A proline-rich loop offers a binder shallow nonpolar surfaces and exposed backbone, while the helices beside it mix acidic, basic and hydrophobic side chains. An antibody Fv must suit both at this site on a putative bacterial pterin-4-alpha-carbinolamine dehydratase. All structures and outcomes here are computed predictions, not assay measurements.

Target: MSDLKNRHCEPPERFPGPMSPADRDAMLKQLHPEWNLDSDQGPISRRLRFGNFHETVGFVNAVAWIANREDHHPDLEVSYNQCVVRFTTHAVNGLTLNDFVCAARIDALLE

Starting Fv: VH: QVQLVQSGAEVKKPGASVKVSCKAFGYTLTDYDLHWVRQAPGQGLEWVGWIDPSSGITRYAQKFQGRVTMTRDTSISTAYMELSRLRSDDTAVYYCARFVYVDVDGFDSWGQGTMVTVSS VL: DIQMTQSPSSVSASVGDRVTIACQASQYIDDYLNWYQQRPGKAPQLLIYAADTLQSGVPSRFSGSGSGTDFTLTINSLQPEDFATYYCQQLESLPWTFGGGTKLEIK

In silico complex, binder last:
Amino acid sequence: MSDLKNRHCEPPERFPGPMSPADRDAMLKQLHPEWNLDSDQGPISRRLRFGNFHETVGFVNAVAWIANREDHHPDLEVSYNQCVVRFTTHAVNGLTLNDFVCAARIDALLE
Amino acid sequence: QVQLVQSGAEVKKPGASVKVSCKAFGYTLTDYDLHWVRQAPGQGLEWVGWIDPSSGITRYAQKFQGRVTMTRDTSISTAYMELSRLRSDDTAVYYCARFVYVDVDGFDSWGQGTMVTVSS
Amino acid sequence: DIQMTQSPSSVSASVGDRVTIACQASQYIDDYLNWYQQRPGKAPQLLIYAADTLQSGVPSRFSGSGSGTDFTLTINSLQPEDFATYYCQQLESLPWTFGGGTKLEIK
Repeated sequence: MSDLKNRHCEPPERFPGPMSPADRDAMLKQLHPEWNLDSDQGPISRRLRFGNFHETVGFVNAVAWIANREDHHPDLEVSYNQCVVRFTTHAVNGLTLNDFVCAARIDALLE
Repeated sequence: QVQLVQSGAEVKKPGASVKVSCKAFGYTLTDYDLHWVRQAPGQGLEWVGWIDPSSGITRYAQKFQGRVTMTRDTSISTAYMELSRLRSDDTAVYYCARFVYVDVDGFDSWGQGTMVTVSS
Repeated sequence: DIQMTQSPSSVSASVGDRVTIACQASQYIDDYLNWYQQRPGKAPQLLIYAADTLQSGVPSRFSGSGSGTDFTLTINSLQPEDFATYYCQQLESLPWTFGGGTKLEIK
């Protein structure tokens, strides 16, 4: 099985429904520890902090680049020195592989 | 160890309904997706549908839409598949199977199967 | 729906032989293909997932290959317990579909 950060998002029709609780928890363990599960249905979220607005906007642009290439987009809450990134898959009202792939790619961005 | 134990064989007439049970042992039923797959005598495997036991949400193959209902009772770790308006070509062994996505991406545990025979 | 075509439908072979089973998808499925073994009177068991990855506990004489539309299951040095029916399955899109099966019989 390839590493999550090297995988790509899949078309929605591959997924019967949201990821099961055990698979979701196993996927979450593969991410940076700061990713949180907001509820049983998701989203998954991570708060990132920066020294200034310039750095924050730079991060936002990098996230947008990943999201556009994978055709899977987060909700973002942006302040002058913080960004909260939230992923969910609305088509299934929950989490899919796509949420974890994008989260892992963001983690790789911040190595 | 993970085990799925299904109810016994059924003989039904055309037009009747059948309800097959699938009891989970060795794991928490609500932790993983459960699917139903059937196999007509001497033939291959056919996906019938899926249930998320934690939420009760289901999806059925189009061919069975309107005739199949999948449910579960989490208090007794048991899933059910009910097929109505039975026809002779519904004669098959019906399997429940657990799907695991992480590090398996497949049906890692299957029930023993329930033979449903539909004949006049 | 994605159709899965297996060939041959049956094979006769002897213990120790090498056997190759083919599976073809009617459209591109990347590596979303699994192989199952079904012994007579038993439920199927997962052998290989993601086209080429052996399930835990599966002997190394089994191997899978391919991507896209053409896939192969190979069994090296057949053992008596390998005489069964083998099915491929695509997981690219719903409904998930299976091949028609390949019955491996003792010669």

Numbering runs sequentially along each chain. Each candidate is made from the incumbent, the best design so far, and compared with it.

## Light-chain L91->Q

Light-chain L91 grazes target R14. How does binding shift, if at all, with L91->Q?

Result: Predicted binding shifts upward, making this the incumbent. The Q91 backbone hydrogen-bonds to target R14, while heavy-chain R59 and Y101 lose some contacts. Leucine has the same backbone atoms, so the gain lacks a clear explanation.

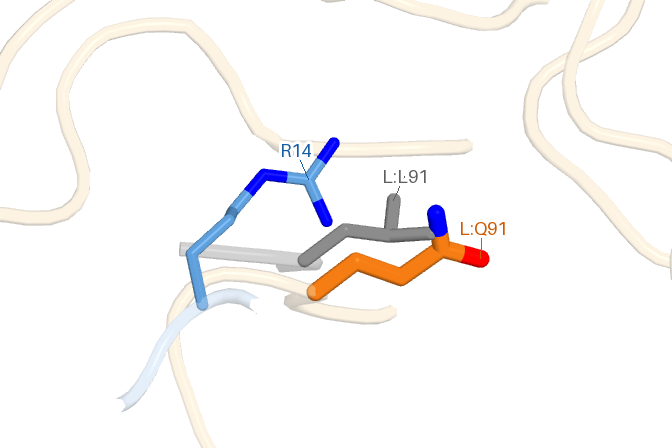
Light-chain L91->Q, old side chain gray and new orange, with target R14 in blue. Dashes in these pictures mark polar contacts in a single prediction; some don't hold up in repeat predictions, and the text doesn't count them.

## Heavy-chain V102->R

Heavy-chain V102 rests against target D23, A26 and M27, its backbone hydrogen-bonded to D23. Does V102->R make the binder less effective?

Result: Yes, far less effective in the prediction. No reliable pose emerges; arginine may be too long for this helical surface.

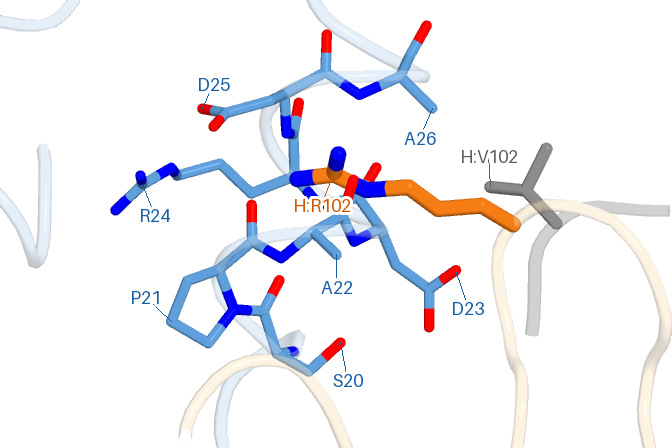
Heavy-chain V102->R laid onto the incumbent's pose, with target S20 through A26.

## Light-chain S93->Y

Light-chain S93 brushes target E13. Is the S93->Y candidate a stronger binder than the incumbent, or a weaker one?

Result: A weaker one, as modelled. Y93 finds no lasting contact, and light-chain E92 now lies near target E10, suggesting charge repulsion.

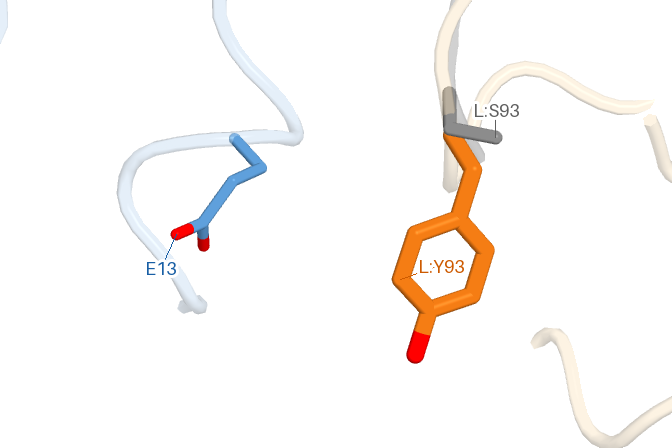
Light-chain S93->Y with target E13.

## Heavy-chain V102->E

What happens to binding when V102->E replaces the heavy-chain valine lying against target D23, A26 and M27?

Result: Predicted binding falls sharply. The complex cannot be placed confidently. Since both charges fare badly, shape or lost hydrophobic contact may matter more than sign.

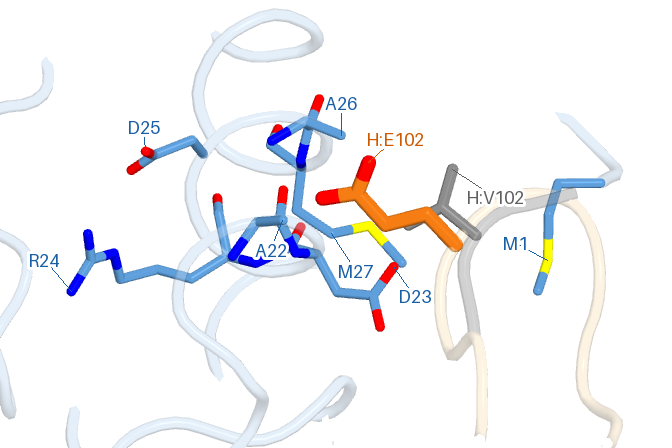
Heavy-chain V102->E laid onto the incumbent's pose, with target M1 and A22 through M27.

## Heavy-chain Y101->P

Heavy-chain Y101 contacts target M1, M19, D23, M27 and L97, hydrogen-bonding to R7 and, through its backbone, D23. Does Y101->P impair binding?

Result: Yes, severely, by prediction, leaving no dependable pose. Proline lacks both the aromatic ring and the backbone NH, so packing and hydrogen bonding probably suffer together.

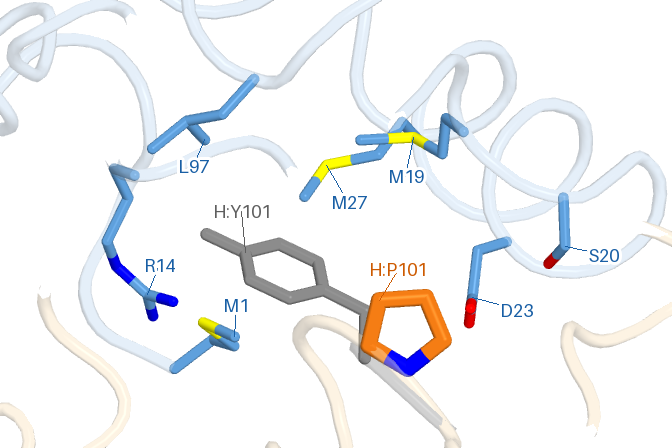
Heavy-chain Y101->P laid onto the incumbent's pose, with target residues including M19, D23, M27 and L97.

## Heavy-chain D31->G

Heavy-chain D31 leans on target A22, and its backbone hydrogen-bonds to target S20 and A22. Does D31->G give a stronger binder or a weaker one?

Result: A much weaker one, as computed. The backbone bonds survive, but packing against A22 goes, and heavy-chain Y32 loses target D23. Glycine's flexibility may loosen the loop.

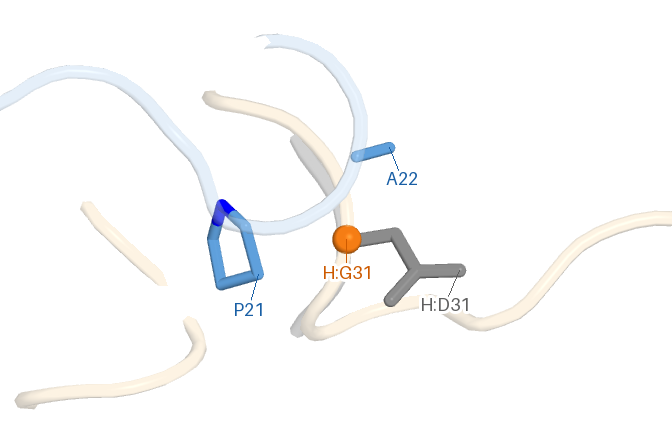
Heavy-chain D31->G with target P21 and A22.

## Heavy-chain D31->S

Heavy-chain D31 still engages target S20 and A22. Does binding shift with D31->S?

Result: Predicted binding hardly shifts, and the incumbent stays. Like glycine, serine keeps the backbone bonds and loses the A22 packing, which points to flexibility as glycine's problem.

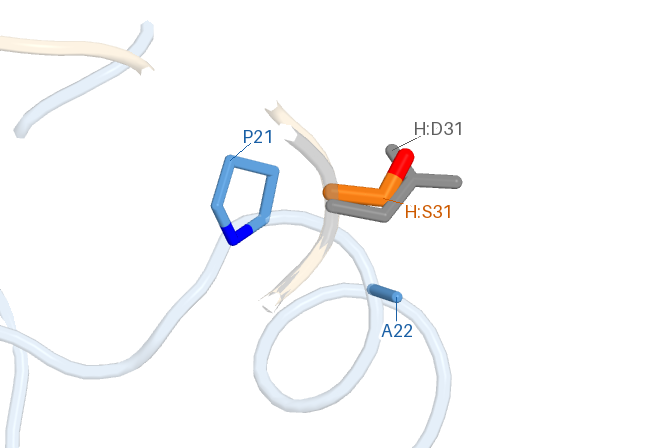
Heavy-chain D31->S with target P21 and A22.

## Heavy-chain V102->M

Heavy-chain V102 sits against target D23, A26 and M27. Does V102->M render the binder less effective?

Result: Yes, it is predicted to be far less effective, and its pose is uncertain. Hydrophobicity alone seems insufficient; valine's compact, branched shape probably matters.

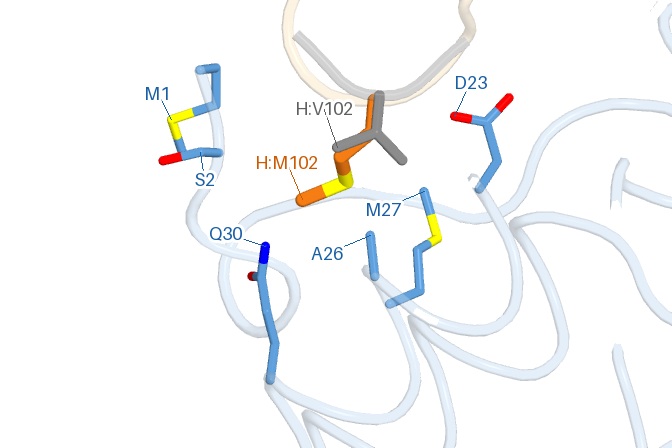
Heavy-chain V102->M with target residues including D23, A26, M27 and Q30.

## Heavy-chain I57->Q

Heavy-chain I57 has no consistent target contact. Which describes the I57->Q candidate, stronger or weaker?

Result: Stronger, as modelled, and it becomes the incumbent. Q57 only skims target P18, too little to explain the improvement.

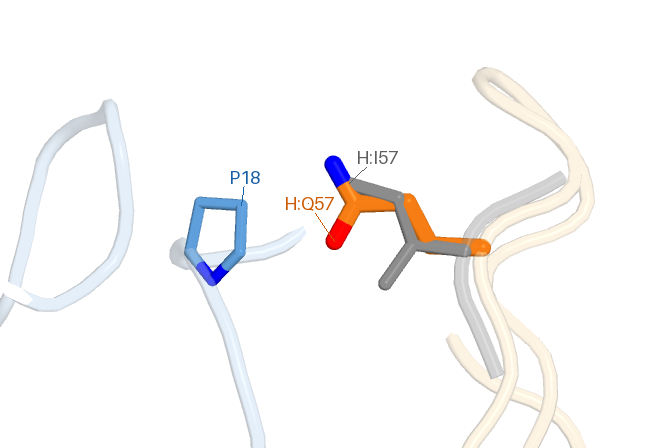
Heavy-chain I57->Q with target P18.

## Heavy-chain V102->Y

How does binding respond when V102->Y replaces the heavy-chain valine touching target D23, A26 and M27?

Result: Computed binding drops steeply. Y102 keeps the backbone bond to target D23, contacts M1, A26, M27 and Q30, and hydrogen-bonds to Q30. These contacts do not explain the loss, though accommodating the bulk may strain the fit.

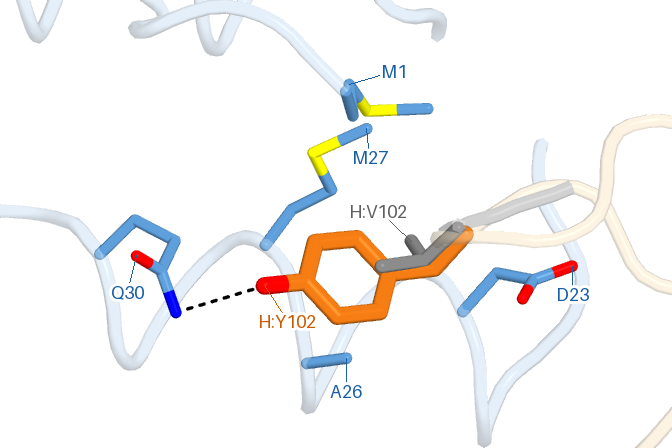
Heavy-chain V102->Y with target M1, D23, A26, M27 and Q30.

## Heavy-chain D105->Y

Heavy-chain D105 forms a salt bridge with target R14. Does D105->Y reduce the binder's effectiveness?

Result: Yes, the predicted loss is large. Y105 scarcely reaches R14, and new packing of heavy-chain Y101 against target F15 apparently cannot replace the charge pair.

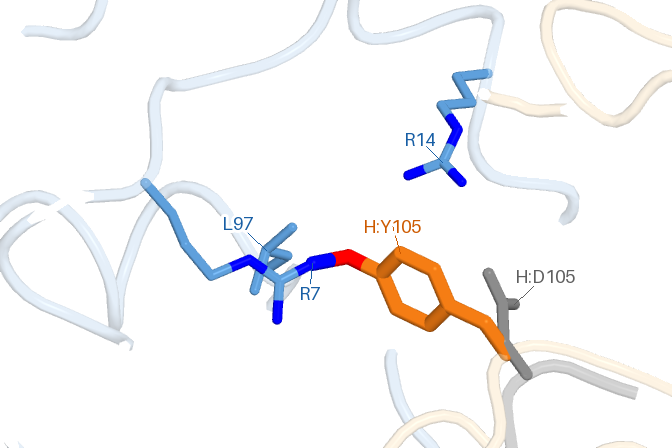
Heavy-chain D105->Y with target R7, R14 and L97.

## Light-chain Q91->L

In the incumbent, light-chain Q91 only grazes target R14. Is the Q91->L reversion stronger or weaker?

Result: Weaker, by prediction, so glutamine stays. Now leucine makes the backbone hydrogen bond to R14, so that bond cannot account for glutamine's advantage.

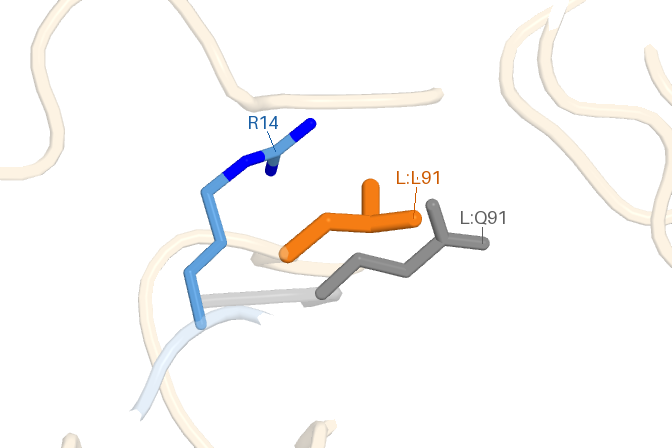
Light-chain Q91->L with target R14.

## Heavy-chain D52->Y

Heavy-chain D52 makes no sustained contact with the target. Which way, if any, does D52->Y move binding?

Result: Modelled binding moves upward, and the mutation is carried forward. Y52 lies along target P18, M19, S20 and P21 and hydrogen-bonds to the M19 backbone, while heavy-chain V102 gains target M1. A ring bearing a hydroxyl plausibly suits both prolines and exposed backbone.

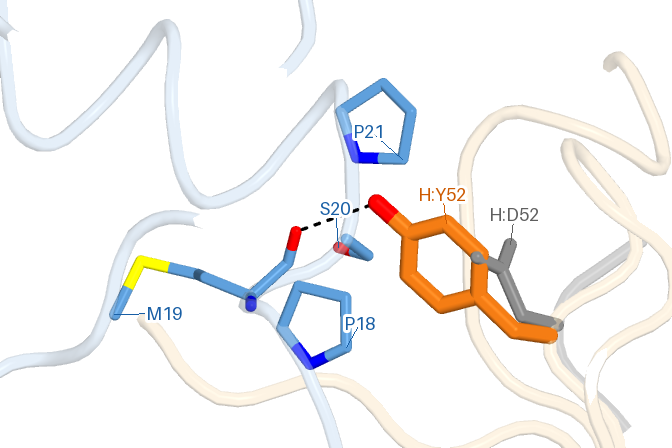
Heavy-chain D52->Y with target P18 through P21.

## Heavy-chain Y32->F

Heavy-chain Y32 rests on target A22 and D23. Is the binder less effective with Y32->F?

Result: No, it is expected to be about equally effective, and the incumbent stays. F32 keeps both contacts, so the hydroxyl appears dispensable.

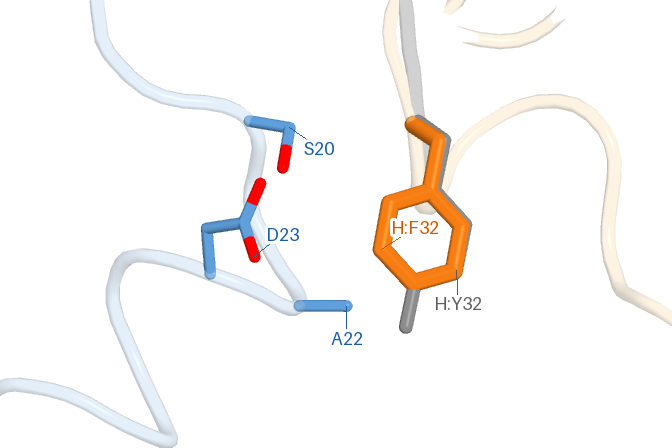
Heavy-chain Y32->F with target S20, A22 and D23.

## Light-chain Y32->E

Light-chain Y32 lies against target E10 and R14, hydrogen-bonding to E10. Does Y32->E yield a stronger or a weaker binder?

Result: A weaker one is predicted. E32 forms a salt bridge with target R14, but both it and light-chain E92 sit near target E10. Repulsion may outweigh the bridge, and heavy-chain contacts from R59 to target F15 and V102 to target M1 also disappear.

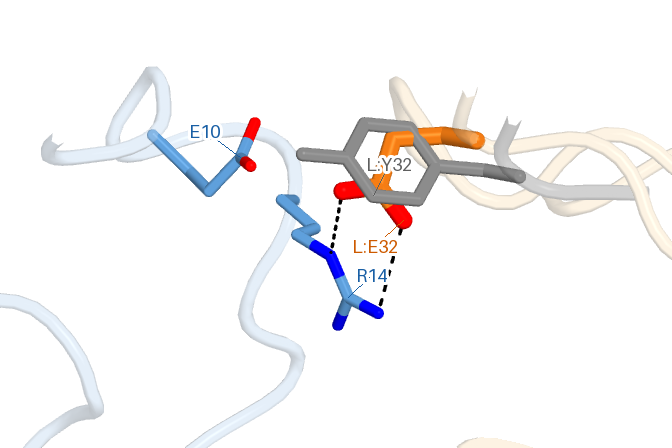
Light-chain Y32->E with target E10 and R14.

## Light-chain S93->N

Light-chain S93 just reaches target E13. Does S93->N shift binding?

Result: Predicted binding stays about level, and serine remains. N93 holds no stable contact, suggesting that the glancing touch on E13 contributes little.

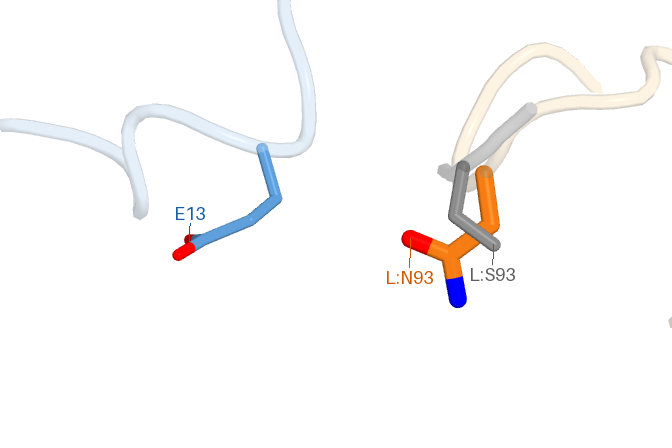
Light-chain S93->N with target E13.

## Heavy-chain D103->L

Heavy-chain D103 touches target M1 and hydrogen-bonds to its backbone. Does D103->L make binding less effective?

Result: Yes, less effective, as computed. L103 has no steady partner, and heavy-chain V102 also loses M1. Aspartate may help hold the target's N-terminus in place.

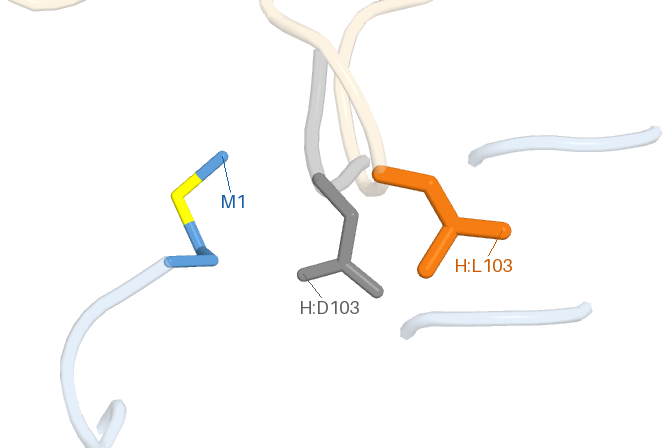
Heavy-chain D103->L with target M1.

## Light-chain Y32->A

Light-chain Y32 still contacts target E10 and R14. Is the Y32->A candidate stronger or weaker?

Result: Neither; it is predicted to bind about equally, and the incumbent stays. A32 merely brushes R14. The ring seems expendable, so glutamate's penalty probably comes from its charge.

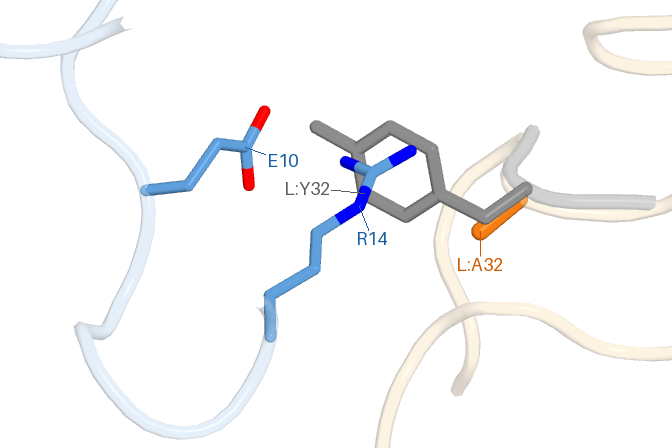
Light-chain Y32->A with target E10 and R14.

## What the predictions favor

The best design combines light-chain L91->Q with heavy-chain I57->Q and D52->Y. It is predicted to bind far better than the start, with a confidently modelled interface.

Final Fv: VH: QVQLVQSGAEVKKPGASVKVSCKAFGYTLTDYDLHWVRQAPGQGLEWVGWIYPSSGQTRYAQKFQGRVTMTRDTSISTAYMELSRLRSDDTAVYYCARFVYVDVDGFDSWGQGTMVTVSS VL: DIQMTQSPSSVSASVGDRVTIACQASQYIDDYLNWYQQRPGKAPQLLIYAADTLQSGVPSRFSGSGSGTDFTLTINSLQPEDFATYYCQQQESLPWTFGGGTKLEIK

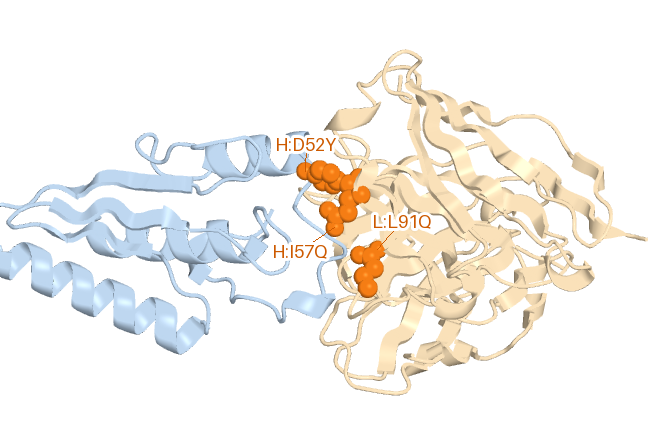
The final complex, target pale blue and binder pale orange, with mutated side chains as orange spheres.

Against the target's helices, the predictions favor heavy-chain Y101 spanning target M19, D23 and L97, and compact heavy-chain V102 on target D23, A26 and M27. They also favor aspartates at heavy-chain 103 and 105, partnering target M1 and R14 respectively.

Along the proline-rich loop, they favor tyrosine at heavy-chain 52. Heavy-chain W50 and R59 and light-chain L94 and W96 cover target P16, although no candidate tests them. Glutamine is preferred at heavy-chain 57 and light-chain 91, for reasons the contacts leave open.

Heavy-chain 31 accepts aspartate or serine, heavy-chain 32 tyrosine or phenylalanine, light-chain 32 tyrosine or alanine, and light-chain 93 serine or asparagine. In the heavy chain, the predictions argue against glycine at 31, proline at 101, larger side chains at 102 and loss of the salt bridge at 105. In the light chain, they argue against tyrosine at 93 and added negative charge near target E10.